# Sequence changes in a minibinder against a HIRAN domain-containing protein

The target was a HIRAN domain-containing protein from *Hymenobacter* sp.

Target sequence: MIALADISDEYLFTKGAVFRKLNKEHDINANFPAHYDYMLISHPDEEETMMFINVTFGSIKAGYIASYVKADQFLYRATGEEIKRSLGTERVFYCEH

Starting minibinder sequence: SNLSAEELKELFEKVLAEADIGNLEDGTDAVAEGLVIIAQLTDKADVQKLVKKLRKFIDKFEEKHKDHKAAKSNFTKMRAQVDAVEARVQ

Backbone model:
């Protein structure tokens, strides 16, 4: 697991990449989840667009669409910068999968 | 740790007030965290009051994202989750 902030903006991600976002609200109330997991998937109708979908196991947020990402010139890829903009860079980690 | 009912209600107000509903994920986090707070309350009147506030929040949040076609299902799911939490204290 690598922090997204440590990956260059030129790094290319593919569909199925999983990102873990730590939930800072867990520090305030431990009943809040400690993290959410997001998977990069294709938009069903827009070939140049990808989406983050929440895939956190057992979470009430599982299945939510979190954001859209434009996959410039590579229909199924996003850059590190696009992912940083979409998820934010604080407490976000790339999970290899 | 153990938060009192009053502390939980204060946290609920803070979570909703600090959310940036123009951001789809931030607003969704606020709804999810609001539901976690309501699930910890035992008083029926408290639950009903906060559920009413959460529904109003979801309405404003959805309006901000009315042109996000793929996100429409998010708001349907949010409302179903609110209904389920409310039903558990009936």
């Amino acid at each position: 697991m690598i922090a997204l902030a440590d990956i260059s903006d030129e790094y290319l991600f593919t569909k199925g990449a999983v990102f873990r976002k730590l939930n800072k609200e867990h520090d305030i109330n431990a009943n809040f989840p400690a993290h959410y997991d997001y998977m990069l998937i294709s938009h069903p109708d827009e070939e140049e667009t990808m989406m983050f979908i929440n895939v956190t196991f057992g979470s009430i947020k599982a299945g939510y669409i979190a954001s859209y990402v434009k996959a410039d010139q590579f229909l199924y890829r996003a850059t590190g910068e696009e992912i940083k903009r979409s998820l934010g860079t604080e407490r976000v980690f790339y999970c290899e999968h | 740790s153990n938060l009192s009912a009053e502390e939980l209600k204060e946290l609920f107000e803070k979570v909703l007030a600090e959310a940036d509903i123009g951001n789809l994920e931030d607003g969704t986090d606020a709804v999810a965290e609001g539901l976690v707070i309501i699930a910890q309350l035992t008083d029926k009147a408290d639950v009903q009051k906060l559920v009413k506030k959460l529904r109003k929040f979801i309405d404003k949040f959805e309006e901000k994202h009315k042109d996000h076609k793929a996100a429409k299902s998010n708001f349907t799911k949010m409302r179903a989750q609110v209904d389920a939490v409310e039903a558990r204290v009936q």

All structures and all effects of sequence changes were computational predictions, not measurements.

## Variant 1: E33Q, H68D

In the starting binder, Glu33 of helix 2 hydrogen-bonded to target Asn23 and lay against target Phe32 and the like-charged target Glu25. Binder His68, in a loop, rested on target Tyr68. With E33Q and H68D together, predicted affinity was lower, and the starting design was retained. The variant could not be placed reliably on the target, so its contacts offered no explanation.

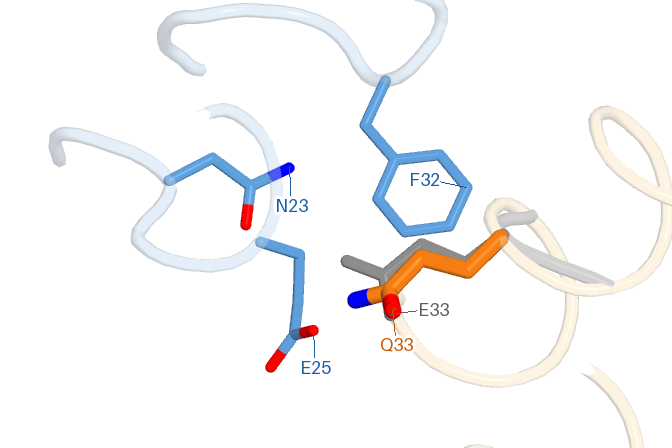
E33Q overlaid on the earlier design's pose, with the old side chain in gray, the new one in orange, and target Asn23, Glu25 and Phe32 in blue. These views use one predicted model apiece and draw its polar contacts as dashes; the text follows the consensus of the predictions, so the two can differ.

## Variant 2: L11K, I37L, H68D, K77R

Binder Leu11 (helix 1) touched target Ile28 and Phe32, binder Ile37 (helix 2) shared that phenylalanine, and binder His68 met target Tyr68. Binder Lys77 (helix 4) lay along target Tyr64 and hydrogen-bonded to the backbone of target Ala62. Changing all four was predicted to be deleterious, and the variant was dropped. No dependable complex emerged. A charge beside hydrophobic target residues, from L11K, was one possible cause.

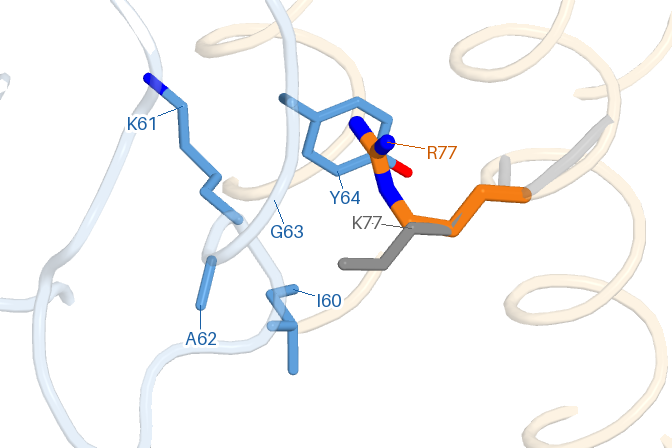
K77R overlaid on the earlier pose, near target Ala62 and Tyr64.

## Variant 3: A39G, K77R

Binder Ala39, in helix 2, had no consistent target contact, whereas Lys77 engaged target Ala62 and Tyr64. The two changes were predicted to boost binding, and this became the best design so far. Arg77 preserved the lysine's contacts, and Gly39 gained none. Elsewhere, binder Asp26 formed a salt bridge with target Arg91, while hydrogen bonds to target Asn23 and Asn31 disappeared. The gain may have been indirect and could not be assigned to either change.

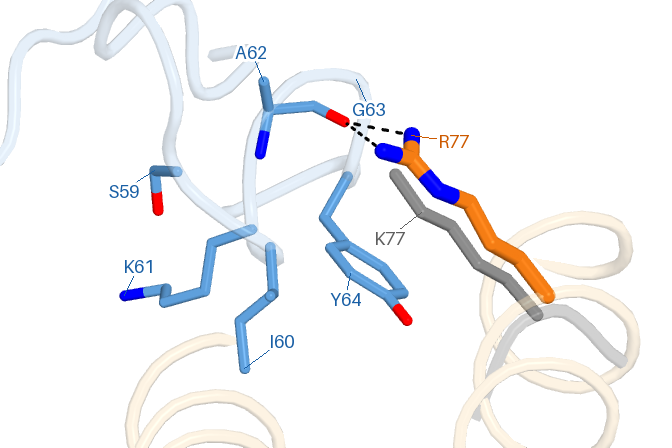
K77R beside target residues Ser59 through Tyr64.

## Variant 4: T28V, A70P, R77K, M78A

Binder Thr28, in helix 2, sat against target Lys61 and Tyr64. In binder helix 4, Ala70 touched target Pro44 and Met51, Arg77 engaged target Ala62 and Tyr64, and Met78 met that tyrosine through packing and a backbone hydrogen bond. Computed binding went up, and all four changes were carried forward, restoring Lys77.

Pro70 additionally reached target His43, and the other three positions kept their partners, although salt bridges to target Lys61 and Arg91 were lost. Valine may have suited the nonpolar parts of its neighbours, and proline may have stiffened the start of helix 4, but neither was tested alone.

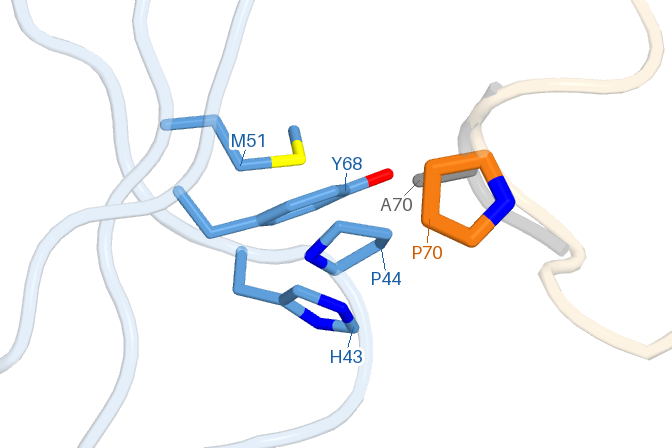
A70P with target His43, Pro44, Met51 and Tyr68.

## Variant 5: H68D, V85A

The binder's His68 leaned on target Tyr68, while its Val85, in helix 4, made no lasting target contact. Predicted affinity was much higher with H68D and V85A, and both were kept. Asp68 stayed against the tyrosine and added a hydrogen bond, plausibly because a carboxylate is a good acceptor for a phenolic hydroxyl. Binder Pro70 also met that ring, and binder Glu25 recovered its contact with target Tyr38 and its salt bridge to target Lys61. H68D had appeared in two poorer variants, so its companions or background evidently mattered, and a contribution from V85A remained possible.

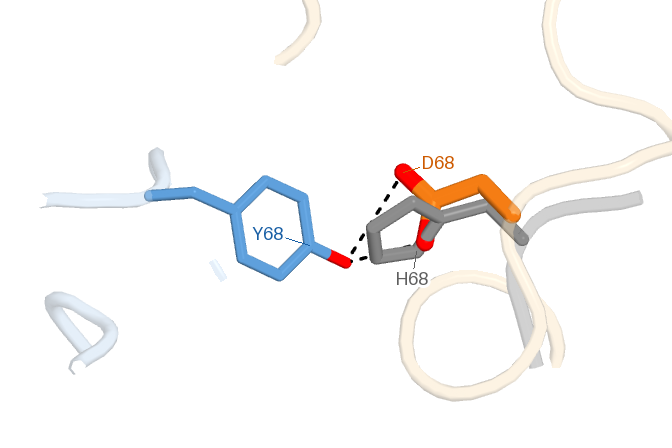
H68D next to target Tyr68.

## Variant 6: A71V

Ala71, in binder helix 4, only grazed target Ile65 and Tyr68. A71V was predicted to be neutral and was not adopted. Valine made fuller contact with target Ile65, but binder Ala32 parted from target Ile60 and binder Pro70 from target Tyr68, which may have cancelled the gain.

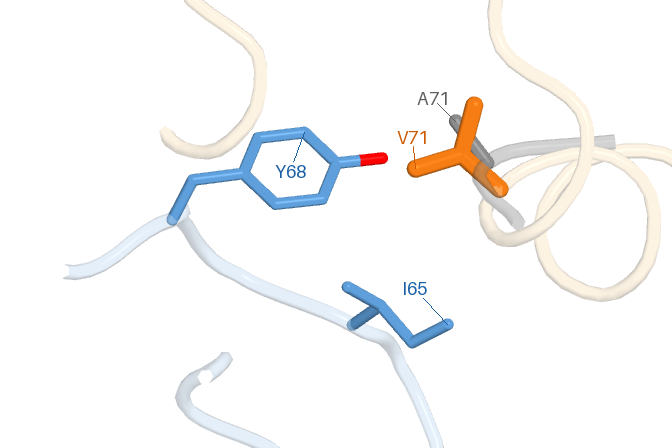
A71V with target Ile65 and Tyr68.

## Variant 7: D29L

Binder Asp29, in helix 2, formed a salt bridge with target Lys61. Leucine here was predicted to diminish binding, so the aspartate stayed. Leu29 reached target Tyr36 but gave up the salt bridge, and binder Gln40 lost its hydrogen bond to target Asn31. Nonpolar contact alone apparently did not make up for a polar link to the lysine.

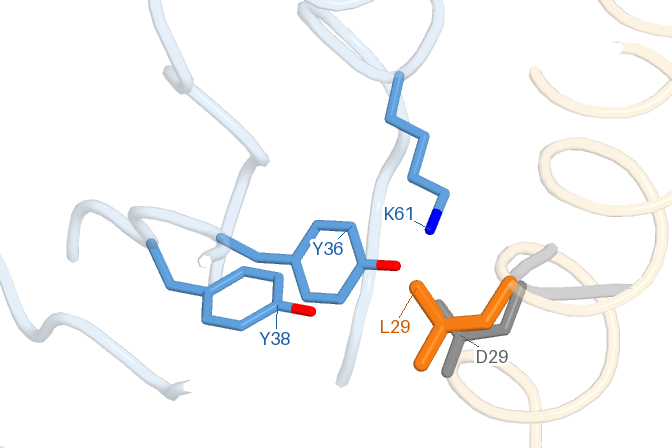
D29L with target Tyr36, Tyr38 and Lys61.

## Variant 8: L24F, E33Q

In binder helix 2, Leu24 contacted target Ile65, and Glu33 contacted target Glu25 and Phe32. Computed binding went down sharply, and neither change was kept. Phe24 touched target Ile65 and Ala66, while Gln33 retained only target Phe32. Binder Glu25 lost its packing against target Tyr38, its salt bridge to target Lys61 and its backbone hydrogen bond with target Ala66. The larger ring may have displaced this neighbour, although E33Q could also have been responsible despite removing a like-charge pairing.

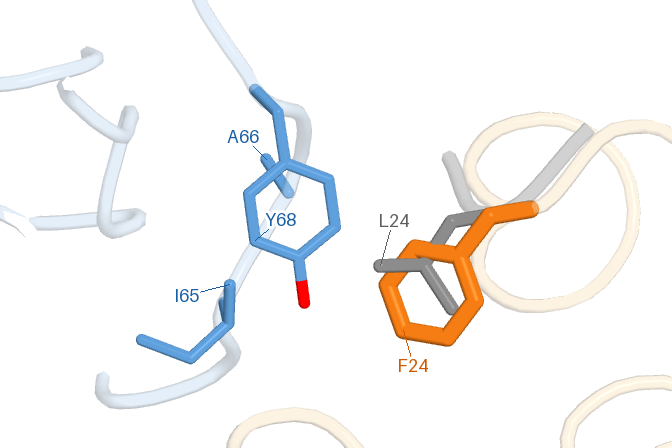
L24F with target Ile65, Ala66 and Tyr68.

## Variant 9: K77F

Binder Lys77 ran across target Gly63 and Tyr64 and hydrogen-bonded to the backbone of target Ala62. K77F was predicted to be severely damaging and was discarded. Phenylalanine kept only the tyrosine contact, and a new salt bridge from binder Lys69 to target Asp45 did not compensate. The site probably favored a flexible hydrogen-bond donor, as both lysine and arginine had reached the target backbone.

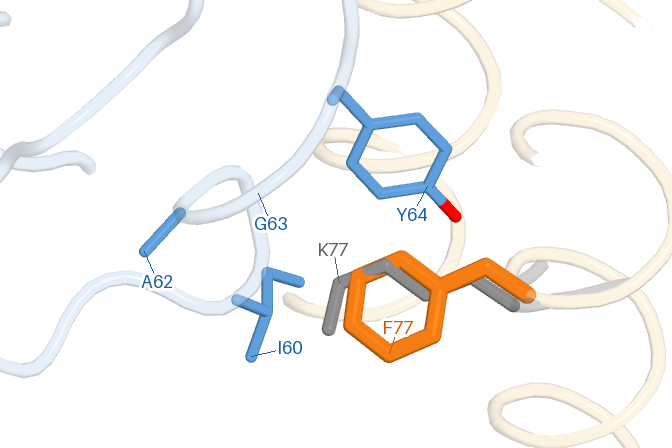
K77F with target Ile60, Ala62, Gly63 and Tyr64.

## Variant 10: I37L

Binder Ile37 rested against target Phe32. Leucine was predicted to be tolerated, with essentially no change in binding, and Ile37 was retained. Leu37 met the same ring, suggesting that either aliphatic shape could cover it.

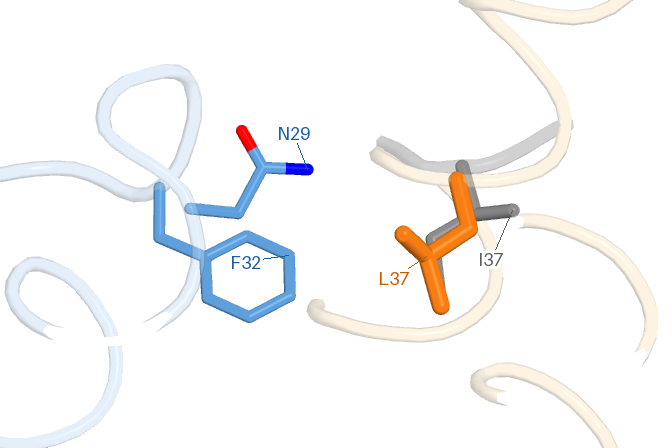
I37L with target Asn29 and Phe32.

## Variant 11: L3S, L11Q, D29Y, N74V

On the binder, loop residue Leu3 brushed target Asn29, Leu11 touched target Ile28, and Asp29 paired with target Lys61. Binder Asn74, in helix 4, lay against target Tyr64 and Ile65 and hydrogen-bonded to the latter's backbone. Predicted affinity was far lower, leaving the best design so far unchanged. The binding geometry was too uncertain to interpret. Valine's side chain could not supply the asparagine's hydrogen bond, but any of the changes might have contributed.

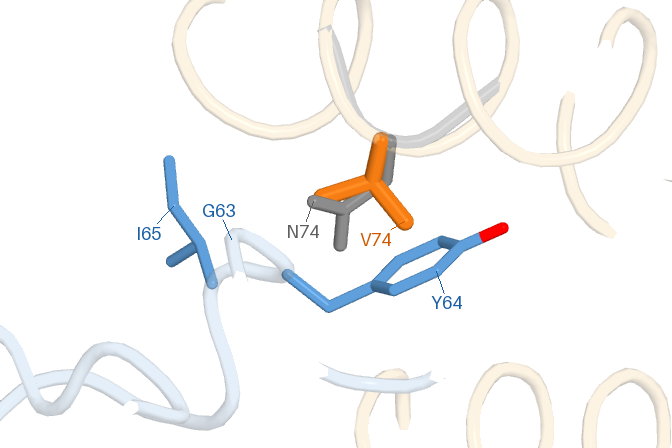
N74V overlaid on the earlier pose, with target Gly63, Tyr64 and Ile65.

## Variant 12: E33Y, A78M

Binder Glu33 adjoined target Glu25 and Phe32, and binder Ala78 held target Tyr64 through packing and a backbone hydrogen bond. This pair of changes was predicted to be strongly deleterious and was set aside. No trustworthy arrangement of the complex was obtained. Because earlier designs had accommodated Met78, the bulky Tyr33 was the likelier cause, though it was not isolated.

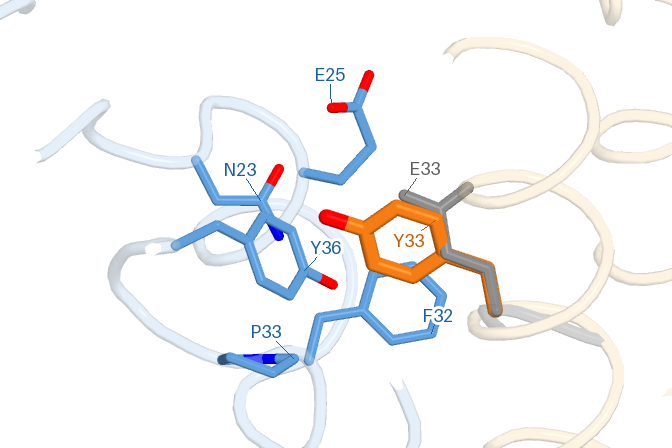
E33Y overlaid on the earlier pose, near target Asn23, Glu25, Phe32 and Tyr36.

## Variant 13: L35F, V36I, A78R, Q81R

In binder helix 2, Leu35 touched target Ile60, and Val36 touched target Asn31 and Phe32. In helix 4, Ala78 and Gln81 both hydrogen-bonded to target Tyr64, and Gln81 also bonded to the backbone of target Ile60. The combination was predicted to diminish binding greatly and was not carried forward. Its position on the target was unresolved. Every replacement was larger, so crowding was a plausible explanation.

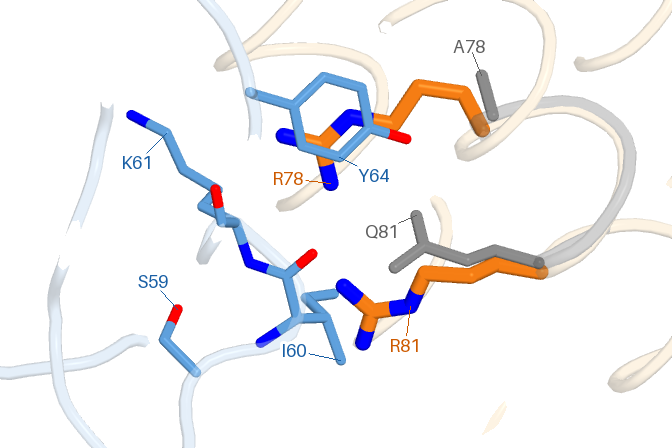
Q81R and A78R overlaid on the earlier pose, with target Ser59, Ile60, Lys61 and Tyr64.

## Variant 14: E33Y, Q81S

Binder Glu33 lay beside target Glu25 and Phe32, while binder Gln81 bridged target Ile60 and Tyr64. Computed binding fell steeply with these changes, and both were rejected. The prediction gave no reliable contacts. Serine was probably too short to span the glutamine's partners, but E33Y, shared with variant 12, could also have accounted for the loss.

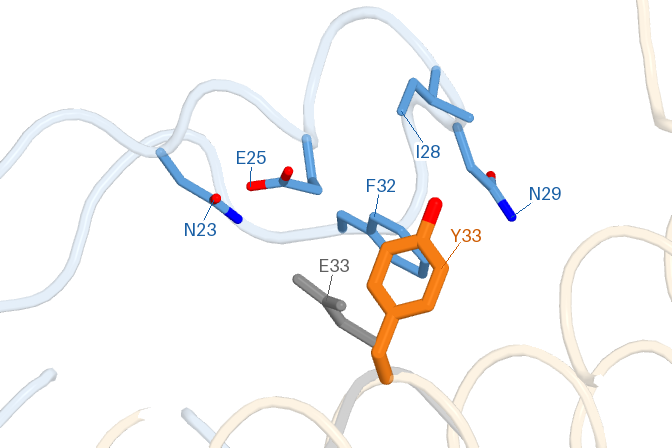
E33Y overlaid on the earlier pose, near target Glu25, Ile28, Asn29 and Phe32.

## Variant 15: D29H

The binder's Asp29 was salt-bridged to target Lys61. Histidine was predicted to be advantageous, giving a new best design so far. His29 hydrogen-bonded to target Glu25 and Lys61 and lay against target Tyr36, although binder Ala32 lost touch with target Ile60. The imidazole seemed to combine the tyrosine contact seen with leucine and a polar link like that of aspartate.

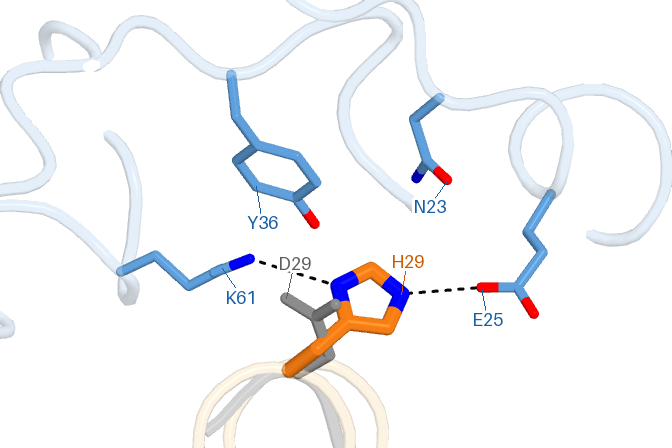
D29H with target Asn23, Glu25, Tyr36 and Lys61.

## Variant 16: L11I, E25I

Binder Leu11 covered target Ile28 and Phe32. Binder Glu25 hydrogen-bonded to target Tyr38, formed a salt bridge with target Lys61 and paired backbone to backbone with target Ala66. Predicted affinity was much lower with the two isoleucines, and they were not kept. No credible binding mode was found. Removal of the carboxylate was the likely reason, although an effect of L11I could not be excluded.

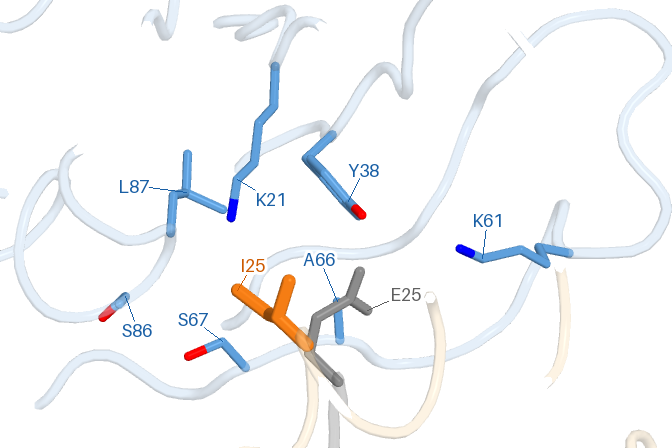
E25I overlaid on the earlier pose, near target Tyr38, Lys61 and Ala66.

## Accumulated changes: T28V, D29H, A39G, H68D, A70P, M78A, V85A

Variant 15 was the best design overall, with a confidently modelled interface and far higher predicted affinity than the starting design.

Final sequence: SNLSAEELKELFEKVLAEADIGNLEDGVHAVAEGLVIIGQLTDKADVQKLVKKLRKFIDKFEEKHKDDKPAKSNFTKARAQVDAAEARVQ

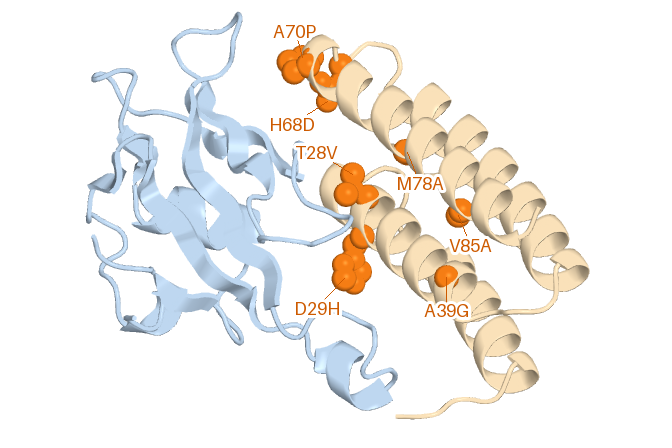
The whole final complex, with the target in pale blue, the binder in pale orange and side chains that differ from the start as orange spheres.

The predictions favored a binder whose helices 2 and 4 gripped the target stretch from Ile60 to Ala66 with both hydrogen bonds and close packing. Binder Asn74, Lys77 and Gln81 supplied polar side chains to its backbone, with the clearest evidence for Lys77, and compact Val28 and Ala78 fitted against target Tyr64. Around target Lys61, the preferred binder residues were glutamate at 25 and histidine at 29. Near target Tyr68, binder Asp68 and Pro70 each belonged to a beneficial combination. Aliphatic side chains at binder positions 11, 36 and 37 covered target Phe32, with isoleucine or leucine equally acceptable at 37.

The predictions disfavored trading polar contacts for purely hydrophobic ones at binder positions 29 and 77, and probably at 25 and 74. On the weaker evidence of combined changes, they also argued against replacing binder Glu33 or Gln81, making position 11 polar, or adding bulk at positions 24, 35, 36 and 78.